Interviewer: An exposed phenylalanine sits on a helix of our target, a cyclic nucleotide-binding domain-containing protein from Rhodoblastus.

The target sequence is MSLESDVKALARLPIFSAFEPEALKLIAFAAEPVKFGAGDVLFRNGEVSDAGFLILSGSIMLDLGHGTMDNGKIVGPGALIGELALLAPTVHPSTAIARENATTLKLPRSLIRRVLEEFPESARRAREALRQEIEKFGDELDKARRAL

The starting minibinder is MTEKEIKKLIENFEKNIDKVQVFFYFEGFEDAYDFLDKLMKVLKKAKSKKDIKKIIKVIKKIIKKGMKKADELEKN

Computed backbone of the complex, before any changes:
Amino acid sequence: MSLESDVKALARLPIFSAFEPEALKLIAFAAEPVKFGAGDVLFRNGEVSDAGFLILSGSIMLDLGHGTMDNGKIVGPGALIGELALLAPTVHPSTAIARENATTLKLPRSLIRRVLEEFPESARRAREALRQEIEKFGDELDKARRAL
Amino acid sequence: MTEKEIKKLIENFEKNIDKVQVFFYFEGFEDAYDFLDKLMKVLKKAKSKKDIKKIIKVIKKIIKKGMKKADELEKN
């Protein structure tokens, strides 16, 4: 996979839409390629996260822990698993299992933190995007409280 | 609201609370981050609409306080 191809894949992701091109290049350059075989577990429900995974090939099943024979959500190339894990320690809401041989870019939170420290304008833009979503959520909380 | 509608409401709150926790982590508001996590655990166990309303009110206060503090830091 080329660096240019990886940068383009990152740039398509909403979390990175505010990032400067130079920040994306650094992420793509420093990201770790990781391969998974069919049946391999990327992470388990309830584990504290330290990285997200951008799928380059293959498919991953996200099992929400319902304990049923339902397959759960299946994601493929271009999808980012563990998006919020890139920014903060979060708990994985699902178990991620490779359905077939898959290749990924592993994006450690420590890498994203370093990139945001080096590119403060990218950090500012990401912060503002989150702020706007939180304001919308505040409005939803008001509506929900009144509906109860 | 039906019990089914309340469950969907709480699920939607979980997704949005994750975003709030990320924002608070960015701002260095780790105490508020931890408190929200505890409140979500209590919310998931709540049985009555009255208790759910009280918890939502507390969550909103924490979010409002954190956003106000973030705005003040941005101006300085």

How do they meet?

Designer: The binder's first and third helices lie around that residue, Phe137, in a hydrophobic strip bordered by charges. The structures are models, so every effect on binding is a prediction. Substitutions are always in the 76-residue binder, and higher residue numbers belong to the target.

Interviewer: What comes of Lys19Gln with Phe26Leu, both in the first helix?

Designer: The pair is predicted to boost binding, and this variant becomes the current lead. Gln19 trades a salt bridge with target Glu133 for packing on Leu130, while the smaller Leu26 keeps Leu87 but loses Leu116. These contacts don't readily explain the gain.

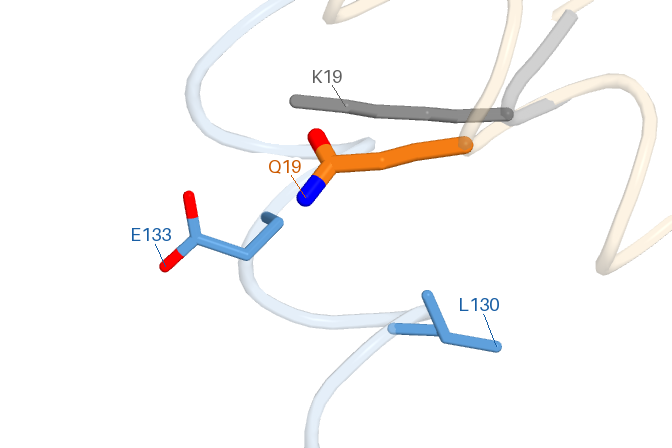
Lys19Gln near Leu130 and Glu133, with the old side chain gray, the new one orange and target residues blue. Only one of the repeated predictions is pictured each time, with dashes for its possible hydrogen bonds; only those that persist from model to model count as bonds in the text.

Interviewer: And Glu27Arg, Lys53Leu and Ala70Thr?

Designer: Predicted affinity is far lower. Arg27 replaces a salt bridge to target Arg127 with a like charge, and binder Glu74 loses its bridge there too, so repulsion is a likely cause. Leu53 cannot keep lysine's hydrogen bond to the Leu148 backbone, and Thr70 only grazes the target.

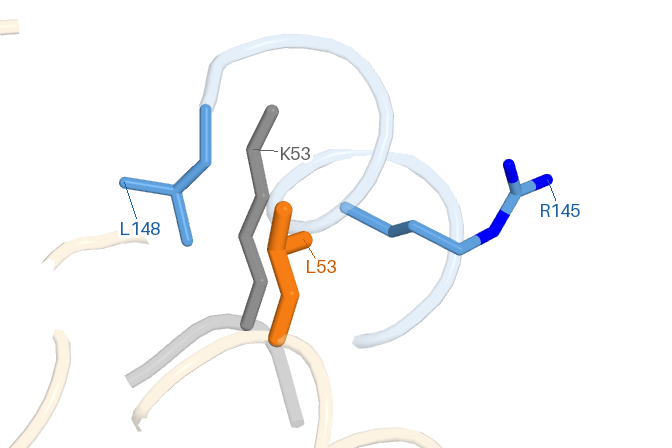
Lys53Leu beside target Arg145 and Leu148.

Interviewer: What about Asn16Gln, Val20Phe and Phe23Glu?

Designer: The predicted effect is strongly negative, with no reliable placement of the binder. In the current lead, Asn16 and Val20 touch target Phe137, and Val20 and Phe23 touch Ile134. A bulky ring may crowd that patch, and glutamate would bring charge into it.

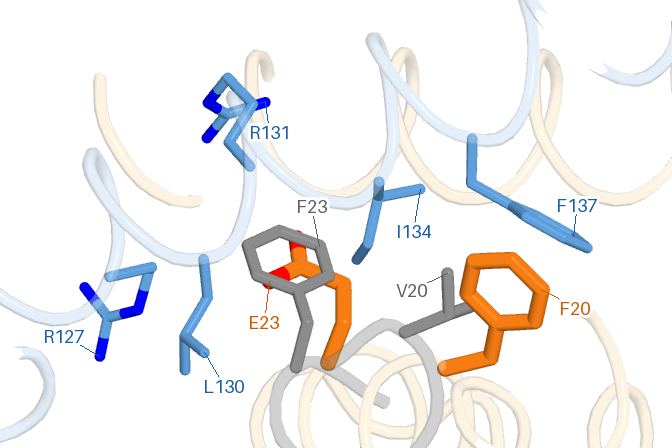
Phe23Glu and Val20Phe with target Arg127, Leu130, Arg131, Ile134 and Phe137.

Interviewer: How do Leu26Pro, Glu27Gln and Ile52Ala fare?

Designer: They are predicted to diminish binding sharply, and the binder's position is again uncertain. Proline may disrupt the first helix beside target Leu87, glutamine cannot form the salt bridge to Arg127, and alanine offers Leu148 less to rest against.

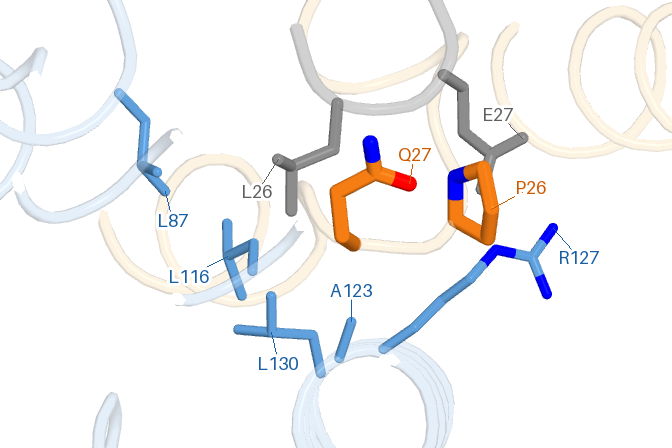
Leu26Pro and Glu27Gln laid onto the earlier pose, near target Leu87, Arg127 and Leu130.

Interviewer: Suppose we combine Glu14Asp, Asn16Glu and Phe23Glu.

Designer: Predicted affinity is much lower, and no dependable complex emerges. Position 14 had no stable contact, while Asn16 lay against target Phe137. Phe23Glu recurs, which casts suspicion on swapping a ring for a charge beside Ile134, though position 16 changes both times too.

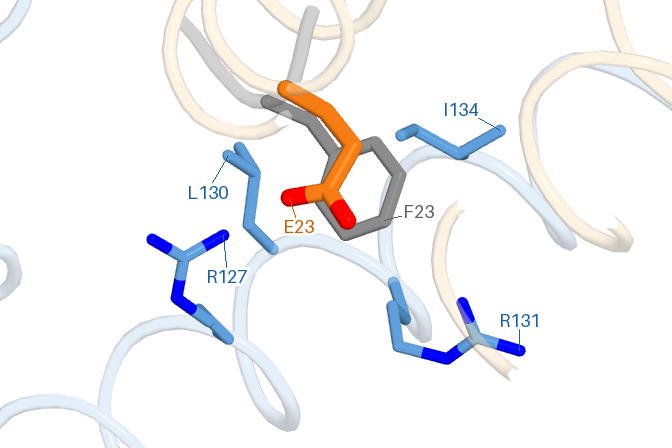
Phe23Glu with target Arg127, Leu130, Arg131 and Ile134.

Interviewer: What do Asn16Lys, Glu27Tyr and Met67Phe do?

Designer: The predicted effect is positive, making this the current lead. Lys16 keeps the Phe137 contact and adds a salt bridge to target Glu140. Tyr27 replaces the bridge to Arg127 with a hydrogen bond and packing, as suits a ring beside arginine's flat tip. On the third helix, Phe67 retains Arg131 and Ile134 and also reaches Glu135. Any of the three could contribute.

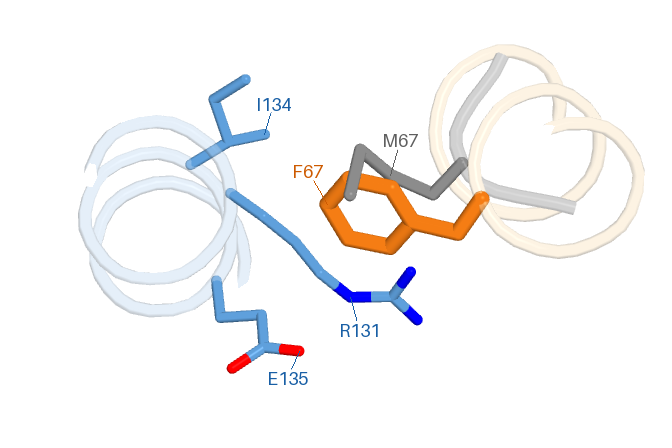
Met67Phe against target Arg131, Ile134 and Glu135.

Interviewer: Where do Tyr25Phe, Lys49Thr and Ile59Phe take it?

Designer: Predicted affinity is lower. Phe25 adds target Leu87 to its Ala88 and Pro89 contacts, Thr49 still touches Leu148, and Phe59 reaches Phe137 as well as Leu141. But binder Ile17 loses Phe137 and Lys16 loses its salt bridge, so the larger residue at 59 may displace useful neighbours.

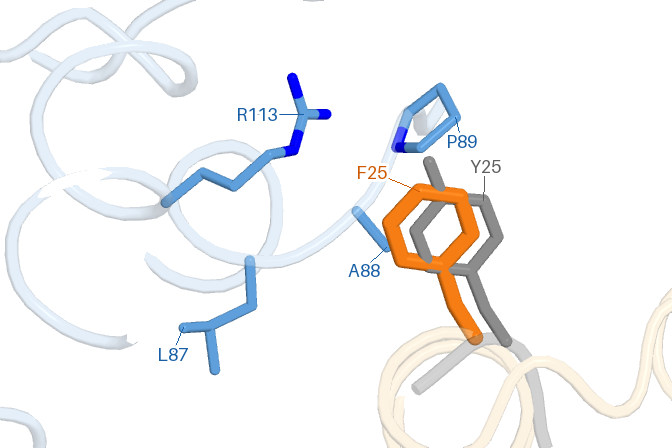
Tyr25Phe near target Leu87, Ala88 and Pro89.

Interviewer: And Tyr25Val, Tyr27His and Glu74Arg?

Designer: These are predicted to diminish binding. The shorter Val25 touches Leu87 but no longer reaches Pro89 in the target's loop. His27 lies against Arg127 without tyrosine's hydrogen bond. Arg74 gives up the salt bridge to Arg127 and puts positive charge near Arg131, probably a poor match.

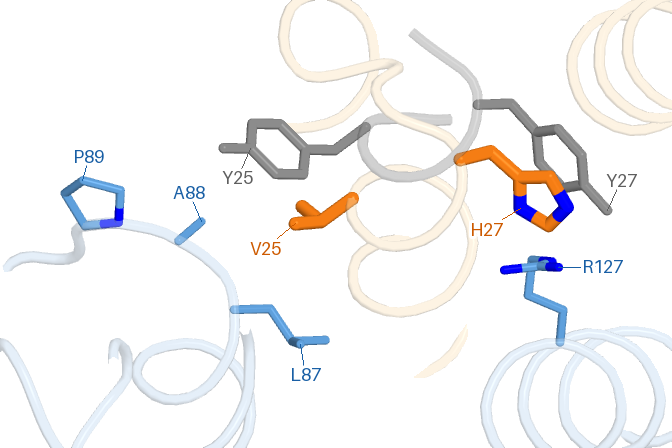
Tyr25Val and Tyr27His with target Leu87, Ala88, Pro89 and Arg127.

Interviewer: How about Lys16Arg with Ile52Val?

Designer: Predicted affinity is essentially unchanged, so the current lead stays. Arg16 preserves the Phe137 contact and Glu140 bridge, adding a hydrogen bond to the Glu133 backbone, and Val52 still meets Leu148. Both substitutions seem to preserve the chemistry that matters.

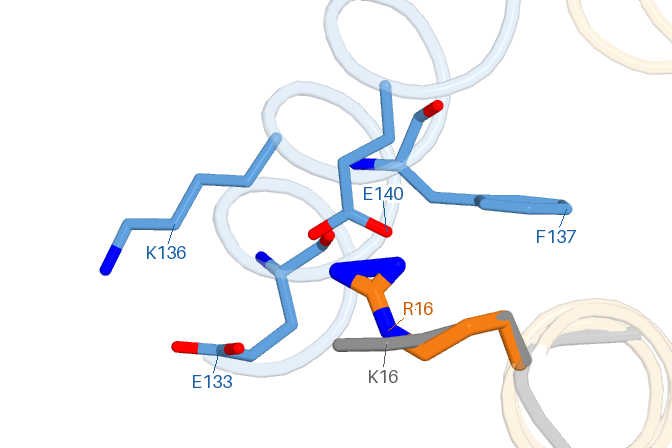
Lys16Arg near target Glu133, Phe137 and Glu140.

Interviewer: What follows from Val22Ile, Lys57Gly and Phe67Arg?

Designer: The predicted effect is negative. Ile22 gains target Glu83 but loses Ala88. Gly57 gives up most of the contact with Arg145 and may loosen the third helix. Arg67 sets a like charge beside Arg131, where a ring had rested.

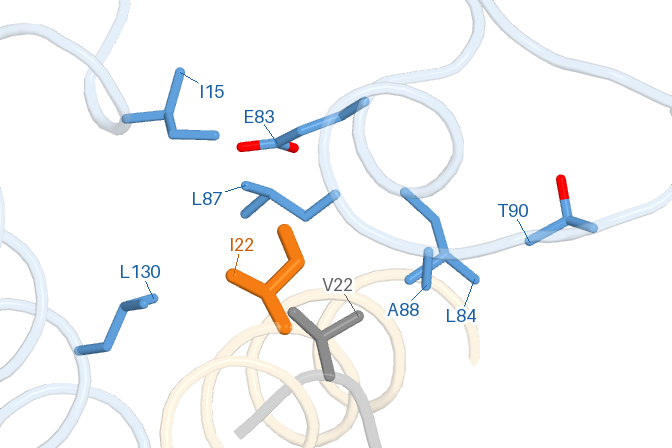
Val22Ile among target Glu83, Leu84, Leu87, Ala88 and Leu130.

Interviewer: What happens with Tyr27Lys and Lys53Ser?

Designer: Predicted affinity is far lower. Lys27 replaces the ring and hydrogen bond with positive charge beside target Arg127, and the Glu74 bridge disappears, echoing Glu27Arg. Ser53 hydrogen-bonds to Arg145 but loses lysine's packing on Arg145 and Leu148.

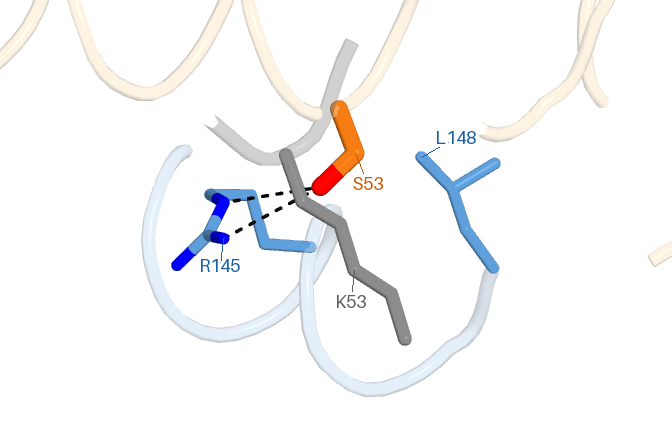
Lys53Ser beside target Arg145 and Leu148.

Interviewer: Take Leu9Pro, Ile52Glu and Lys60Arg.

Designer: That set is predicted to diminish binding greatly. The binder shifts, and Phe13 loses target Leu141 and Ala144. Pro9 has little of leucine's contact with Ala144 and may distort the first helix. Glu52 leaves Leu148 to pair with Arg145, while Arg60 leaves the Asp142 salt bridge for Glu135. The new polar contacts apparently cannot replace the lost packing.

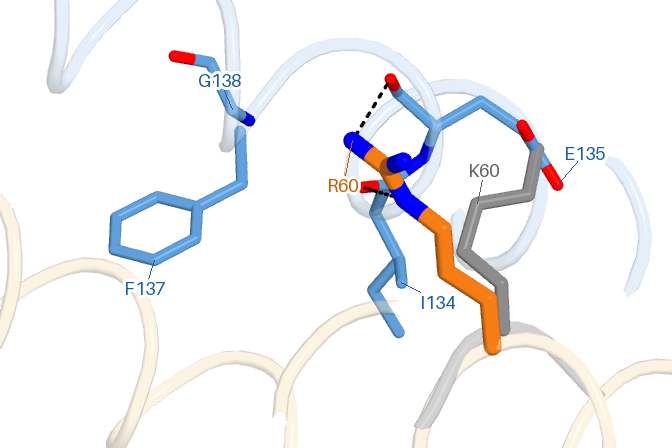
Lys60Arg near target Ile134, Glu135, Phe137 and Gly138, with the old binder laid onto the new pose.

Interviewer: And Asn12Asp, Tyr25Glu and Lys53Asp?

Designer: The predicted effect is heavily negative. Asp12 loses the hydrogen bond to target Glu140, plausibly through repulsion, and the Lys16 bridge goes too. Glu25 loses Pro89 and brings charge to a nonpolar patch. Asp53 pairs with Arg145, but it lets go of Leu148, as do binder Met1 and Ile6.

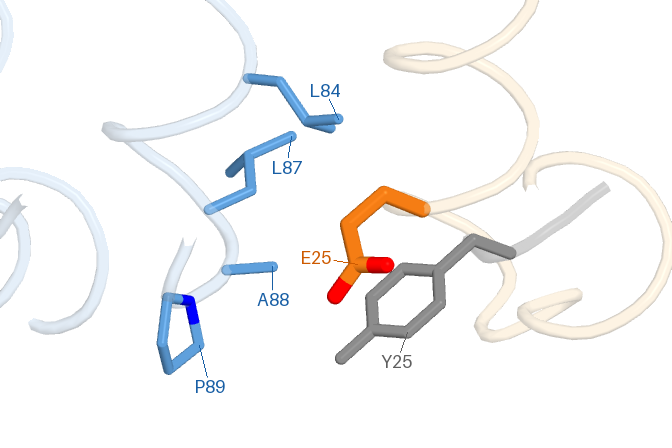
Tyr25Glu near target Leu84, Leu87, Ala88 and Pro89.

Interviewer: What of Val22Met with Lys49Tyr?

Designer: Predicted affinity is lower, and the binder moves. Met22 keeps target Leu84 and Leu87 but loses Ala88 and Leu130, suggesting that compact valine fits better. Tyr49 leaves Leu148 for Leu141, Arg145 and a hydrogen bond to Asp142. Either could drive the shift.

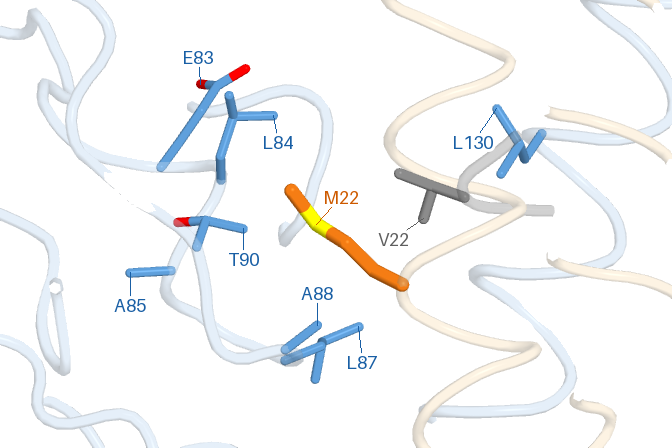
Val22Met among target Leu84, Leu87, Ala88 and Leu130.

Interviewer: How do Leu26Gln, Tyr27Arg and Lys60Arg turn out?

Designer: They are predicted to diminish binding steeply. Gln26 hydrogen-bonds to the target's Leu87 backbone, which leucine's side chain cannot do, and Arg60 keeps the Asp142 bridge. Arg27 is the likeliest cause, since once more a positive charge faces Arg127 and the Glu74 bridge is lost.

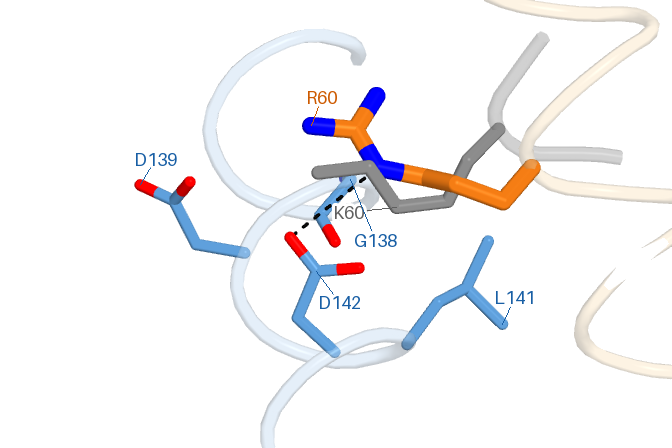
Lys60Arg near target Gly138, Leu141 and Asp142.

Interviewer: What about Glu3Asp, Phe23Tyr and Leu26Gln?

Designer: Predicted affinity is higher, and this variant becomes the current lead. Tyr23 keeps the ring's packing on target Leu130, Arg131 and Ile134, and adds a hydrogen bond to Arg131. Where Leu26 only brushed the target, Gln26 bonds to the Leu87 backbone and rests against Arg127. Position 3 makes no lasting contact either way, so the gain probably comes from one or both of the others.

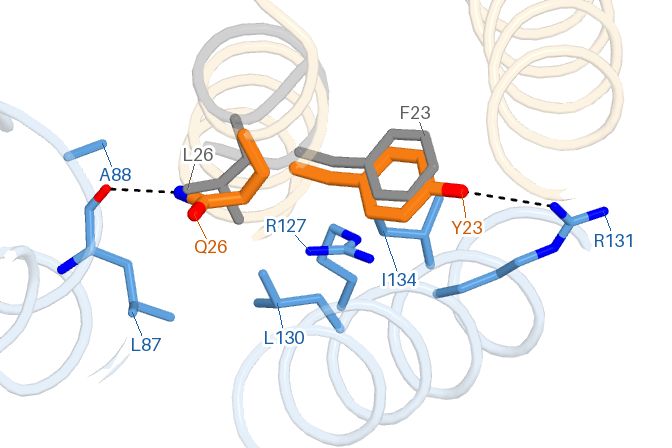
Phe23Tyr and Leu26Gln with target Leu87, Arg127, Leu130, Arg131 and Ile134.

Interviewer: And Leu9Met, Glu11Lys and Gln19Lys?

Designer: The predicted effect is neutral, so they are not kept. Met9 touches target Ala144 as leucine did, and position 11 loses only a faint contact with target His66. Lys19 stays on Leu84 and restores the Glu133 salt bridge, with no evident net benefit.

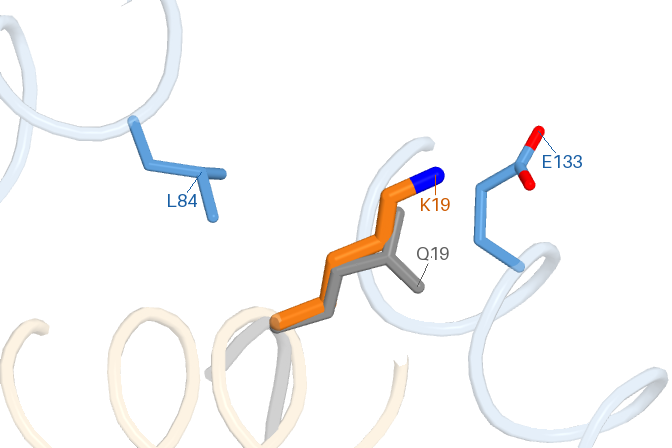
Gln19Lys with target Leu84 and Glu133.

Interviewer: What if Leu9Met and Gln19Lys come with Glu74Asp?

Designer: Predicted affinity hardly changes, and the current lead stands. Met9 again meets target Ala144, while Lys19 leaves Leu84 and pairs with Glu133. Asp74 keeps the bridge to Arg127, so either acid seems to serve there.

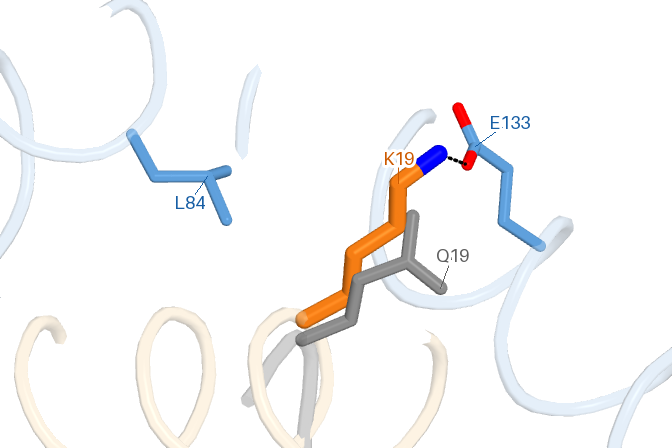
Gln19Lys beside target Leu84 and Glu133.

Interviewer: Which design comes out best overall?

Designer: The one carrying Glu3Asp, Asn16Lys, Lys19Gln, Phe23Tyr, Phe26Gln, Glu27Tyr and Met67Phe relative to the start. Its predicted affinity is far higher, and its interface is modelled with confidence.

Its sequence is MTDKEIKKLIENFEKKIDQVQVYFYQYGFEDAYDFLDKLMKVLKKAKSKKDIKKIIKVIKKIIKKGFKKADELEKN

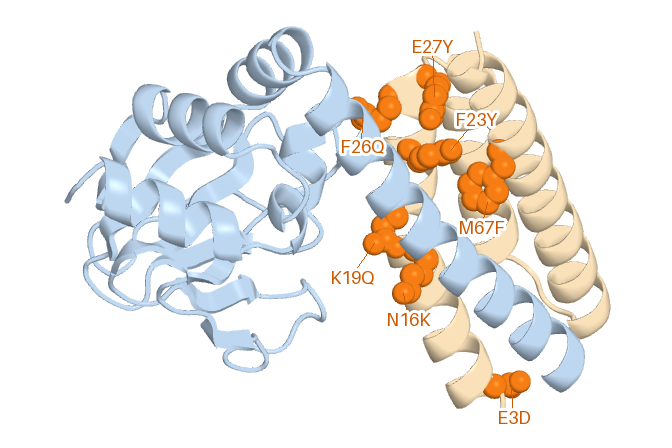
The final complex, with the target pale blue, the binder pale orange and side chains that differ from the start as orange spheres.

Interviewer: So what does this target want from a binder?

Designer: The predictions favor hydrophobic cover for its helix, with binder Phe13, Ile17, Val20 and Ile63 around Phe137, and Ile6, Ile52, Ile56 and the long Lys53 toward Leu141 and Leu148. Compact Val22 suits the patch at Leu84 and Leu87, and Tyr25 reaches Pro89.

Around target Arg127 and Arg131, they favor rings at binder positions 23, 27 and 67, with hydrogen-bonding tyrosines at the first two, and acids at 71 and 74. Gln26 can engage the Leu87 backbone, while a positive residue at 16 and Lys60 complement Glu140 and Asp142.

Because substitutions come in groups, individual roles remain inferences. Still, the predictions argue against positive charge at 27, 67 or 74, glutamate at 23 or 25, proline in the first helix, and giving up packing on Leu148 for a salt bridge.